The starting design was an antibody Fv modelled against a bacterial phosphocarrier protein.

Target sequence: MLEQDIVVSNRLGLHARASAKLVQLVSRFKSGVWLLNKGREVNAQSIMGVMMLAAGMGTSLTVRADGPDEVDALAAVIDLFNRKFDEGA

Starting design: VH: QVQLVQSGAEVKKPGSSVKVSCKASGYTSKDYLFHWVRQAPGQGLEWIGVILMLNSDPAYNQKFKGRATITADKSTSTAYMELSSLRSEDTAVYYCARFTDTRERDGSENYVWGQGTLVTVSS VL: QIQLTQSPSSLSASVGDRVTITCSASSSISYVYWYQQKPGKAPKAWIYKASNLESGVPSRFSGSGSGTDYTLTISSLQPEDFATYYCQQGQYLPLTFGGGTKVEIK

Here is the predicted structure of the unmutated complex.
Amino acid sequence: MLEQDIVVSNRLGLHARASAKLVQLVSRFKSGVWLLNKGREVNAQSIMGVMMLAAGMGTSLTVRADGPDEVDALAAVIDLFNRKFDEGA
Amino acid sequence: QVQLVQSGAEVKKPGSSVKVSCKASGYTSKDYLFHWVRQAPGQGLEWIGVILMLNSDPAYNQKFKGRATITADKSTSTAYMELSSLRSEDTAVYYCARFTDTRERDGSENYVWGQGTLVTVSS
Amino acid sequence: QIQLTQSPSSLSASVGDRVTITCSASSSISYVYWYQQKPGKAPKAWIYKASNLESGVPSRFSGSGSGTDYTLTISSLQPEDFATYYCQQGQYLPLTFGGGTKVEIK
């Protein structure tokens, strides 16, 4: 099990399209992935959960990955956030 | 306790548009998601789209190919769904719903449906 | 998109019968949700996250399953249980529902 803190850096945050990209990415791995914010934990494989976070630009989240490919899963999720969900801003 | 109250039934001609409203009462700050689902007579349930009320951010089922427009007014806690270029096969009951999936639950308020709005498209 | 196939599409049963409804997903998902709908009414949330009963749902109802195969079971059918039951997945857009299972009195 691995955890790493990240900051939402894309202008629109975890809006519908960004949330869908995250769910699609996470679903390629065998590991479970969760997002944690101020005591709330959501399954990153659930679009209804991820969107409910309403995490805007500047929000701090913890990403948790747990499973056989947890290193790769965590790295991929961090990369997606760092690329601002490919939104340019 | 959250309740979703929808606008009344409508009868429309083919080619026109309809706009259905859904007002949340008893609303809490924890849940800003509104989904739209329809049900044609004698048929199953079909998801149209969702809006994140906090930032007025919609997502759509591709089947509706830009015919559906989902908007929200945060000041009145009201979501809207507009369907354009209506056809007879768009005759259905249109529901708004709150579907949320968080670890921290508010009991049954996480999966709440409005009463439905019958839209009849006929010439 | 994820297709959910419910089986059977309808069934006739007597009060007291054990009823099992299935929901099969076209690919693996984390959970399904179940809704009960009576004629002329909006669906009601019934079972969330595959196996958890909503408040007020009688204990004769249960849900189980994982991956692609999910079930809703009524251990002893009562008159008020005659309705249509829908499964739903909430993991991938577009959100999808099963075709429904109509439970009728014999």

With each chain numbered sequentially, the Fv sat over target Met48, Met51 and Met52, covering them with side chains that included heavy-chain Leu33, Val50 and Phe99. Around this patch, heavy-chain Asp57 hydrogen-bonded to the backbone of target Ala16, heavy-chain Arg103 formed a salt bridge with target Glu41, and light-chain Leu93 rested against target Ile47.

All structures and outcomes here were computed, so experiments might show something different. Each variant was made from the best design so far, the incumbent.

## Variant 1

Heavy-chain p.Val50Met/p.Leu52Ile/p.Phe99Leu and light-chain p.Leu93Val altered residues lying against target Met51, Ala54, Met48 and Ile47, respectively. Against the target, this variant was predicted to perform worse than the incumbent. It could not be placed reliably, so its contacts were unknown, but staying hydrophobic was apparently not enough.

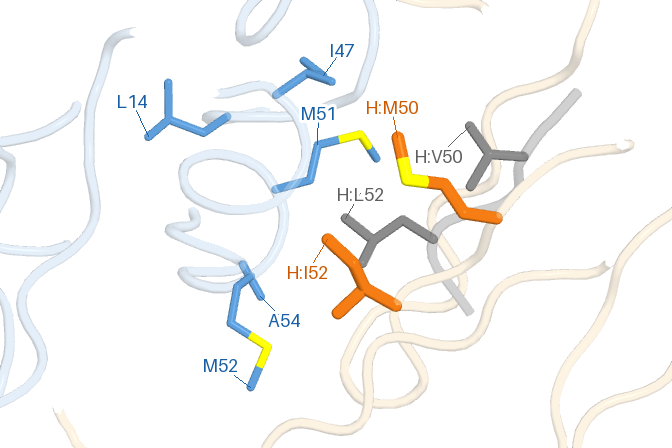
Heavy-chain p.Val50Met/p.Leu52Ile near target Met51 and Ala54, with old side chains gray, new ones orange and target residues blue. Here and below, any dashes link polar atoms that lie close in one sampled model; the discussion ignores those that don't recur across predictions.

## Variant 2

Heavy-chain p.Pro58Glu/p.Thr100Glu/p.Arg103Thr came with light-chain p.Leu93Ile. The proline had grazed target Ala16, while the others met target Met52, Glu41 and Ile47. Following these changes, the target was expected to be bound less well than by the incumbent. The pose was uncertain, though a new carboxylate beside methionine may have been costly.

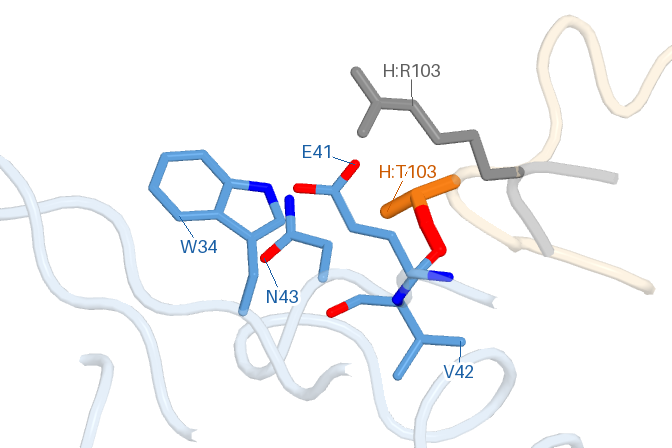
Heavy-chain p.Arg103Thr near target Trp34, Glu41 and Val42.

## Variant 3

Heavy-chain p.Val50Ser/p.Asp57Asn/p.Glu104Leu replaced the valine on target Met51, the aspartate at target His15 and Ala16, and a glutamate skimming target Gly39 and Arg40. Were these adopted, the model indicated, the target would be held far more weakly. No dependable structure emerged. Asparagine, though similar in shape, may have made a poorer backbone partner than charged aspartate.

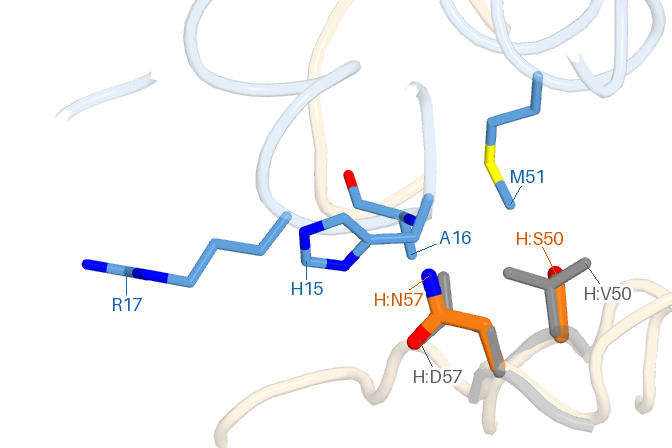
Heavy-chain p.Val50Ser/p.Asp57Asn, overlaid on the earlier pose, near target His15, Ala16 and Met51.

## Variant 4

Heavy-chain p.Tyr32Phe/p.Leu54Gly/p.Phe99Trp changed two residues at the fringe of target Met52 and Ala54, plus the ring on target Met48. Our model suggested that this greatly hindered recognition of the target. With no trustworthy pose, crowding by tryptophan and loosening of a loop by glycine both remained possible causes.

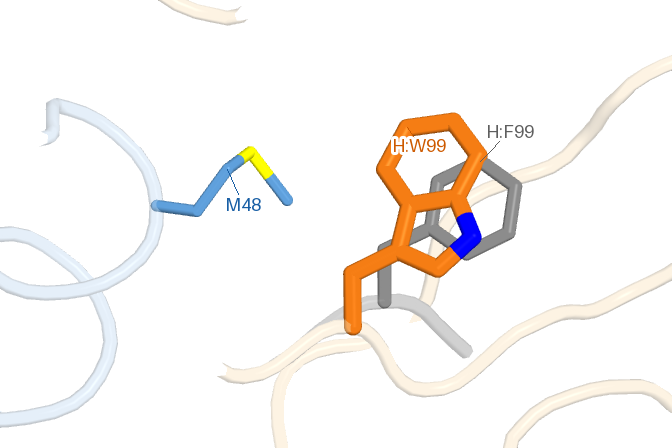
Heavy-chain p.Phe99Trp beside target Met48.

## Variant 5

Heavy-chain p.Leu33Gly removed a side chain covering target Met51 and Met52. Alongside it, light-chain p.Tyr33Gly/p.Leu95Asp replaced a ring on target Met48 and a leucine brushing target Ile47 and Met48. The set was computed to be strongly unfavorable for binding. Its contacts went unresolved, but stripping nonpolar cover from this patch while adding charge probably hurt.

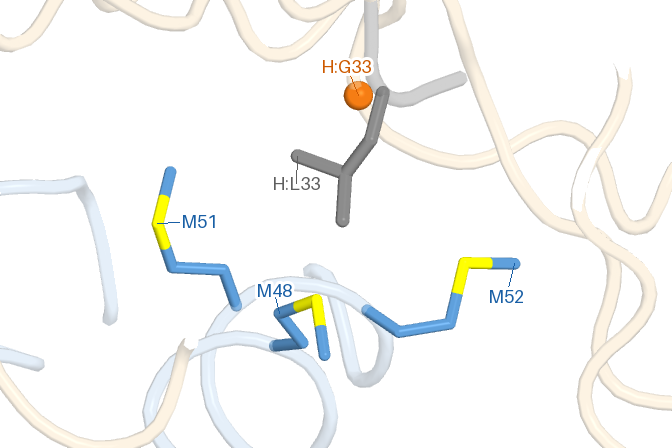
Heavy-chain p.Leu33Gly, overlaid on the earlier pose, near target Met48, Met51 and Met52.

## Variant 6

Heavy-chain p.Asp57Leu/p.Ala59Trp/p.Asp101Ser accompanied light-chain p.Gln91Thr. The aspartates had hydrogen-bonded to target Ala16 and Ser46; the other two made only glancing contact. The variant was compared with the incumbent, and its predicted binding was judged far worse. No clear pose resulted, but leucine's side chain could not have kept the bond to target Ala16, one plausible cost.

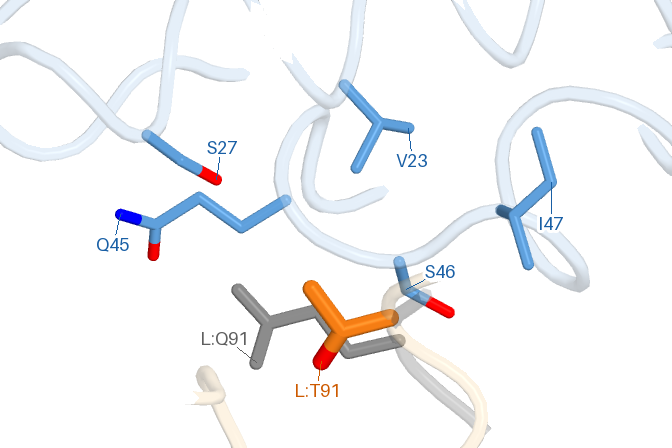
Light-chain p.Gln91Thr near target Val23, Ser27, Gln45 and Ile47.

## Variant 7

Heavy-chain p.Lys30Trp/p.Tyr32Ile/p.Pro58Asp changed residues that just reached target Arg40, Met52 and Ala16, while light-chain p.Tyr92Phe replaced a hydrogen-bond partner of target Ser27. Against the target, this variant was predicted to perform better, and it became the incumbent with all four changes.

Light-chain Phe92 now lay against target Val23 and Ser27. Heavy-chain Trp30 and Ile32 made no persistent target contact, and heavy-chain Asp58 only grazed target Ala16. A plain ring may have suited this helical surface better than a hydrogen bond, although no variant isolated that change.

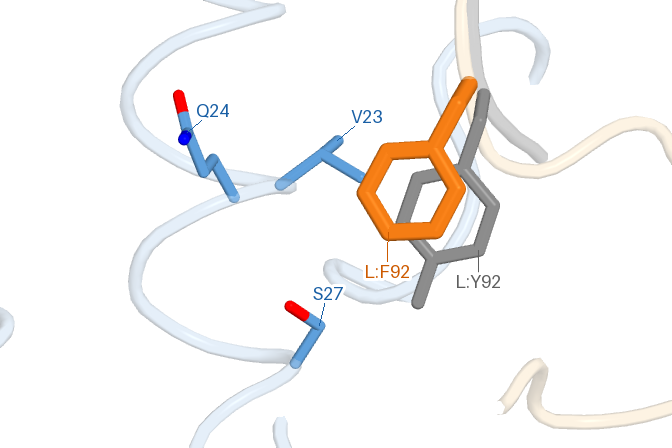
Light-chain p.Tyr92Phe near target Val23, Gln24 and Ser27.

## Variant 8

Heavy-chain p.Asp57Arg/p.Arg103Trp/p.Glu104Tyr altered contacts with target His15, Ala16 and the stretch from Gly39 to Glu41. Light-chain p.Gly90Asp added a side chain close to target Ser46, Ile47 and Met48. Following these changes, the target was expected to be bound far less well than by the incumbent. The geometry was unresolved; charge reversal at heavy-chain position 57 and a carboxylate near the nonpolar patch were both suspects.

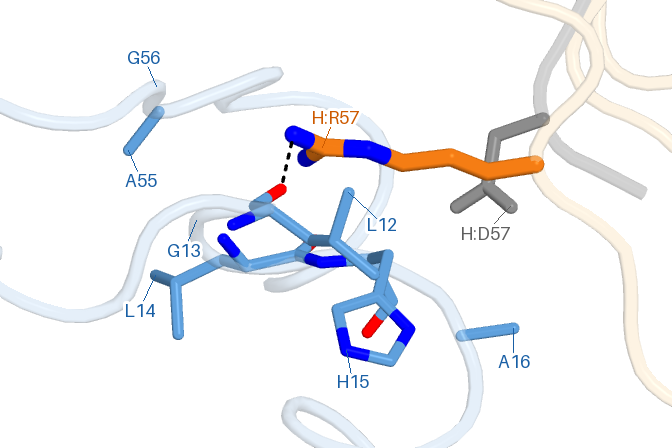
Heavy-chain p.Asp57Arg near target Leu14, His15 and Ala16.

## Variant 9

Heavy-chain p.Leu52Thr/p.Thr100Arg came with light-chain p.Leu93Val. The first residue had skimmed target Met51, Met52 and Ala54, and the others leaned on target Met52 and Ile47. Were these adopted, the model indicated, the target would be held more weakly.

Heavy-chain Arg100 and light-chain Val93 kept those partners, while heavy-chain Thr52 brushed only target Met51. The two smaller side chains may have buried less nonpolar surface, but such similar contacts did not clearly explain the decline.

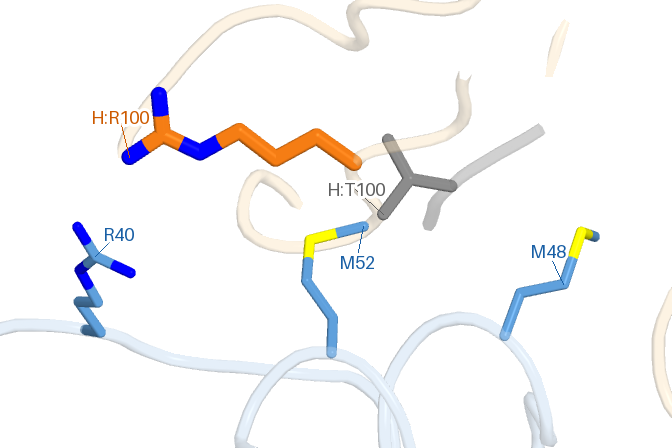
Heavy-chain p.Thr100Arg near target Arg40, Met48 and Met52.

## Variant 10

Heavy-chain p.Leu54Pro/p.Phe99Glu/p.Arg103Lys/p.Glu104His replaced the ring on target Met48, the arginine paired with target Glu41, and two peripheral residues. Our model suggested that this severely hindered recognition. The complex could not be modelled with confidence, but burying glutamate against methionine would likely cost hydration without providing a counter-charge.

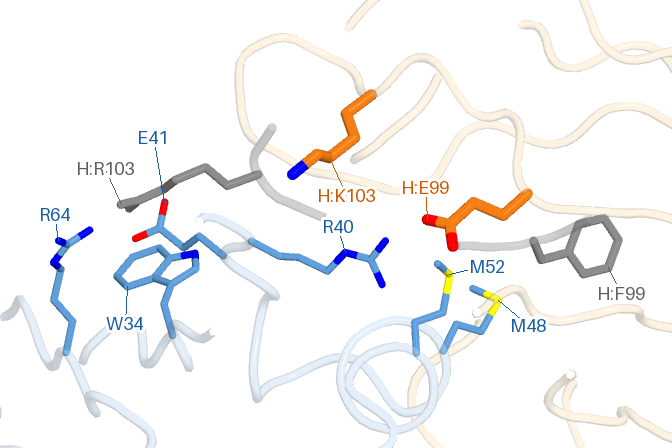
Heavy-chain p.Phe99Glu/p.Arg103Lys, overlaid on the earlier pose, near target Glu41, Met48 and Met52.

## Variant 11

Heavy-chain p.Asp101Ile/p.Arg103Phe came with light-chain p.Tyr31Asp. The old aspartate and tyrosine had hydrogen-bonded to target Ser46 and Asn43. The arginine had paired with target Glu41, but also sat near the like charge of target Arg64. The set was computed to be strongly favorable for binding, and all three changes passed into the new incumbent.

Heavy-chain Ile101 settled on target Met52. Heavy-chain Phe103 nestled among target Arg40, Val42, Met52 and Leu53, keeping the backbone hydrogen bond to target Glu41, and heavy-chain Glu104 added another. Heavy-chain Val50 gained target Met48, and target Met52 gained heavy-chain Phe99 while losing heavy-chain Thr100. Light-chain Asp31 had no lasting target contact. Fuller burial of the nonpolar patch, perhaps with less charge repulsion, seemed to outweigh the lost polar bonds, though no single change could be credited.

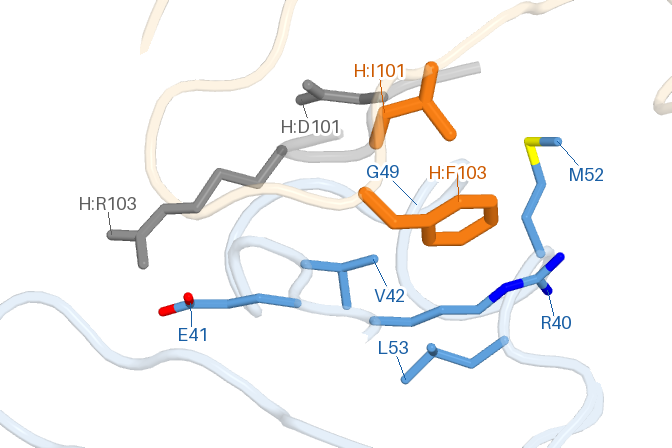
Heavy-chain p.Asp101Ile/p.Arg103Phe, with the old binder overlaid on the new pose, near target Arg40, Val42, Met52 and Leu53.

## Variant 12

Heavy-chain p.Leu33Val/p.Phe103His and light-chain p.Leu93Phe changed a leucine on target Met48 and Met52, the newly placed ring, and the leucine on target Ile47. Set against the incumbent, the variant's predicted binding was judged far worse. Its placement was unreliable, but shorter valine and more polar histidine may have covered the methionines poorly.

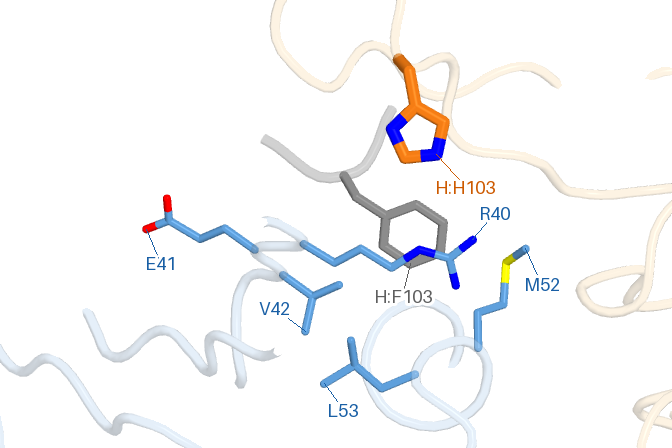
Heavy-chain p.Phe103His, overlaid on the earlier pose, near target Val42, Met52 and Leu53.

## Variant 13

Heavy-chain p.Leu54Val/p.Phe99Glu/p.Glu104Ala altered residues grazing target Ala54, covering target Met48 and Met52, and backbone-bonded to target Glu41. Light-chain p.Phe92Ser removed the ring on target Val23, Gln24 and Ser27. Against the target, this variant was predicted to perform far worse than the incumbent. No firm pose emerged, but losing two aromatic contacts was a likely cause.

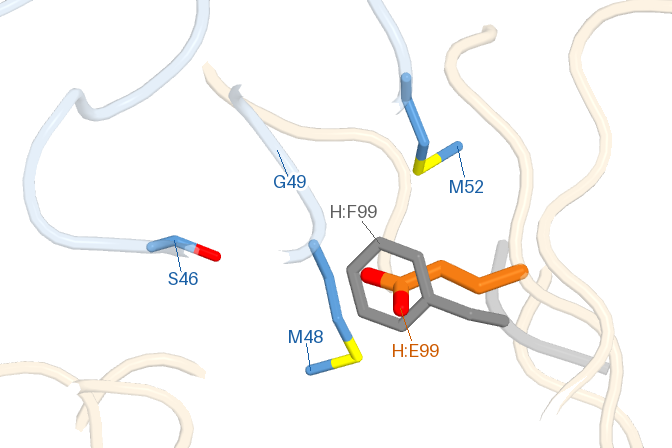
Heavy-chain p.Phe99Glu near target Met48, Gly49 and Met52.

## Variant 14

In heavy-chain p.Thr102Ser/p.Arg105Pro/p.Tyr111Thr, the arginine had lain along target Trp34 and Glu41 and formed a salt bridge with target Asp66. The others had lightly touched target Glu41 and Met48. Following these changes, the target was expected to be bound much less well. The new contacts were undetermined, but proline could not supply that bridge and may have distorted the neighboring backbone pairing.

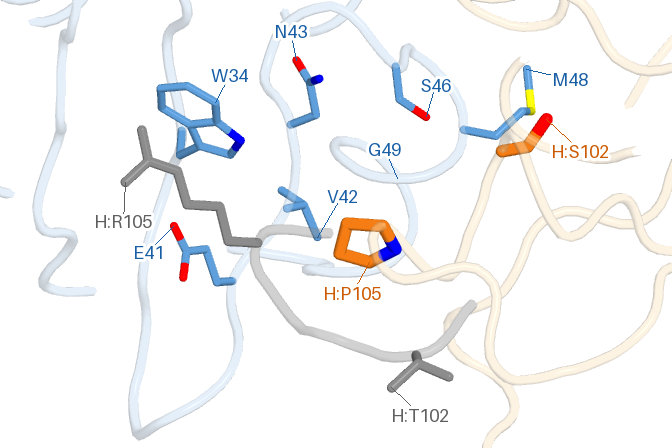
Heavy-chain p.Thr102Ser/p.Arg105Pro, overlaid on the earlier pose, near target Trp34 and Glu41.

## Variant 15

Heavy-chain p.Phe99Ile/p.Phe103Leu replaced both rings on target Met52, and light-chain p.Leu93Ile/p.Leu95Arg replaced leucines on target Ile47 and Met48. Were these adopted, the model indicated, the target would be held far more weakly. Without a credible pose, poorer filling by the smaller side chains could not be separated from the cost of charge beside target Met48.

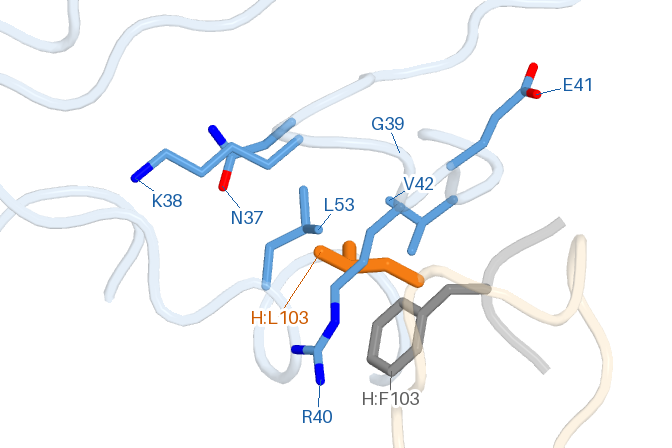
Heavy-chain p.Phe103Leu, overlaid on the earlier pose, near target Arg40, Val42 and Leu53.

## The final design

The best design overall was variant 11, predicted to bind far better than the start. It carried heavy-chain p.Lys30Trp/p.Tyr32Ile/p.Pro58Asp/p.Asp101Ile/p.Arg103Phe and light-chain p.Tyr31Asp/p.Tyr92Phe, and its interface was modelled with confidence.

Final design: VH: QVQLVQSGAEVKKPGSSVKVSCKASGYTSWDILFHWVRQAPGQGLEWIGVILMLNSDDAYNQKFKGRATITADKSTSTAYMELSSLRSEDTAVYYCARFTITFERDGSENYVWGQGTLVTVSS VL: QIQLTQSPSSLSASVGDRVTITCSASSSISDVYWYQQKPGKAPKAWIYKASNLESGVPSRFSGSGSGTDYTLTISSLQPEDFATYYCQQGQFLPLTFGGGTKVEIK

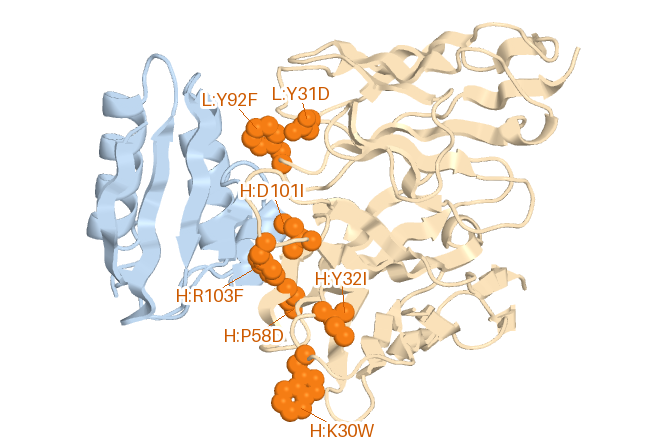
The final complex, with the target pale blue, the binder pale orange and side chains differing from the start as orange spheres.

Because changes always came in groups, preferences at single positions remained inferences. The predictions favored close nonpolar cover of target Ile47, Met48 and Met52, supplied by aliphatic heavy-chain Leu33, Val50 and Ile101, light-chain Leu93 and Leu95, and the rings of heavy-chain Phe99 and Phe103. Another ring, light-chain Phe92, extended that cover to target Val23.

At the rim, they favored specific polar partners: heavy-chain Asp57 for the backbone of target Ala16, the backbone of heavy-chain Phe103 and Glu104 for target Glu41, and heavy-chain Arg105 for target Asp66. They disfavored variants that put charge at heavy-chain position 99 or light-chain position 95, shortened heavy-chain Leu33, replaced heavy-chain Asp57, or put proline at heavy-chain position 105. Even hydrophobic substitutes for heavy-chain Phe99, heavy-chain Phe103 or light-chain Leu93 appeared only in losing variants, suggesting that this target wanted the matching shape as well as nonpolar chemistry.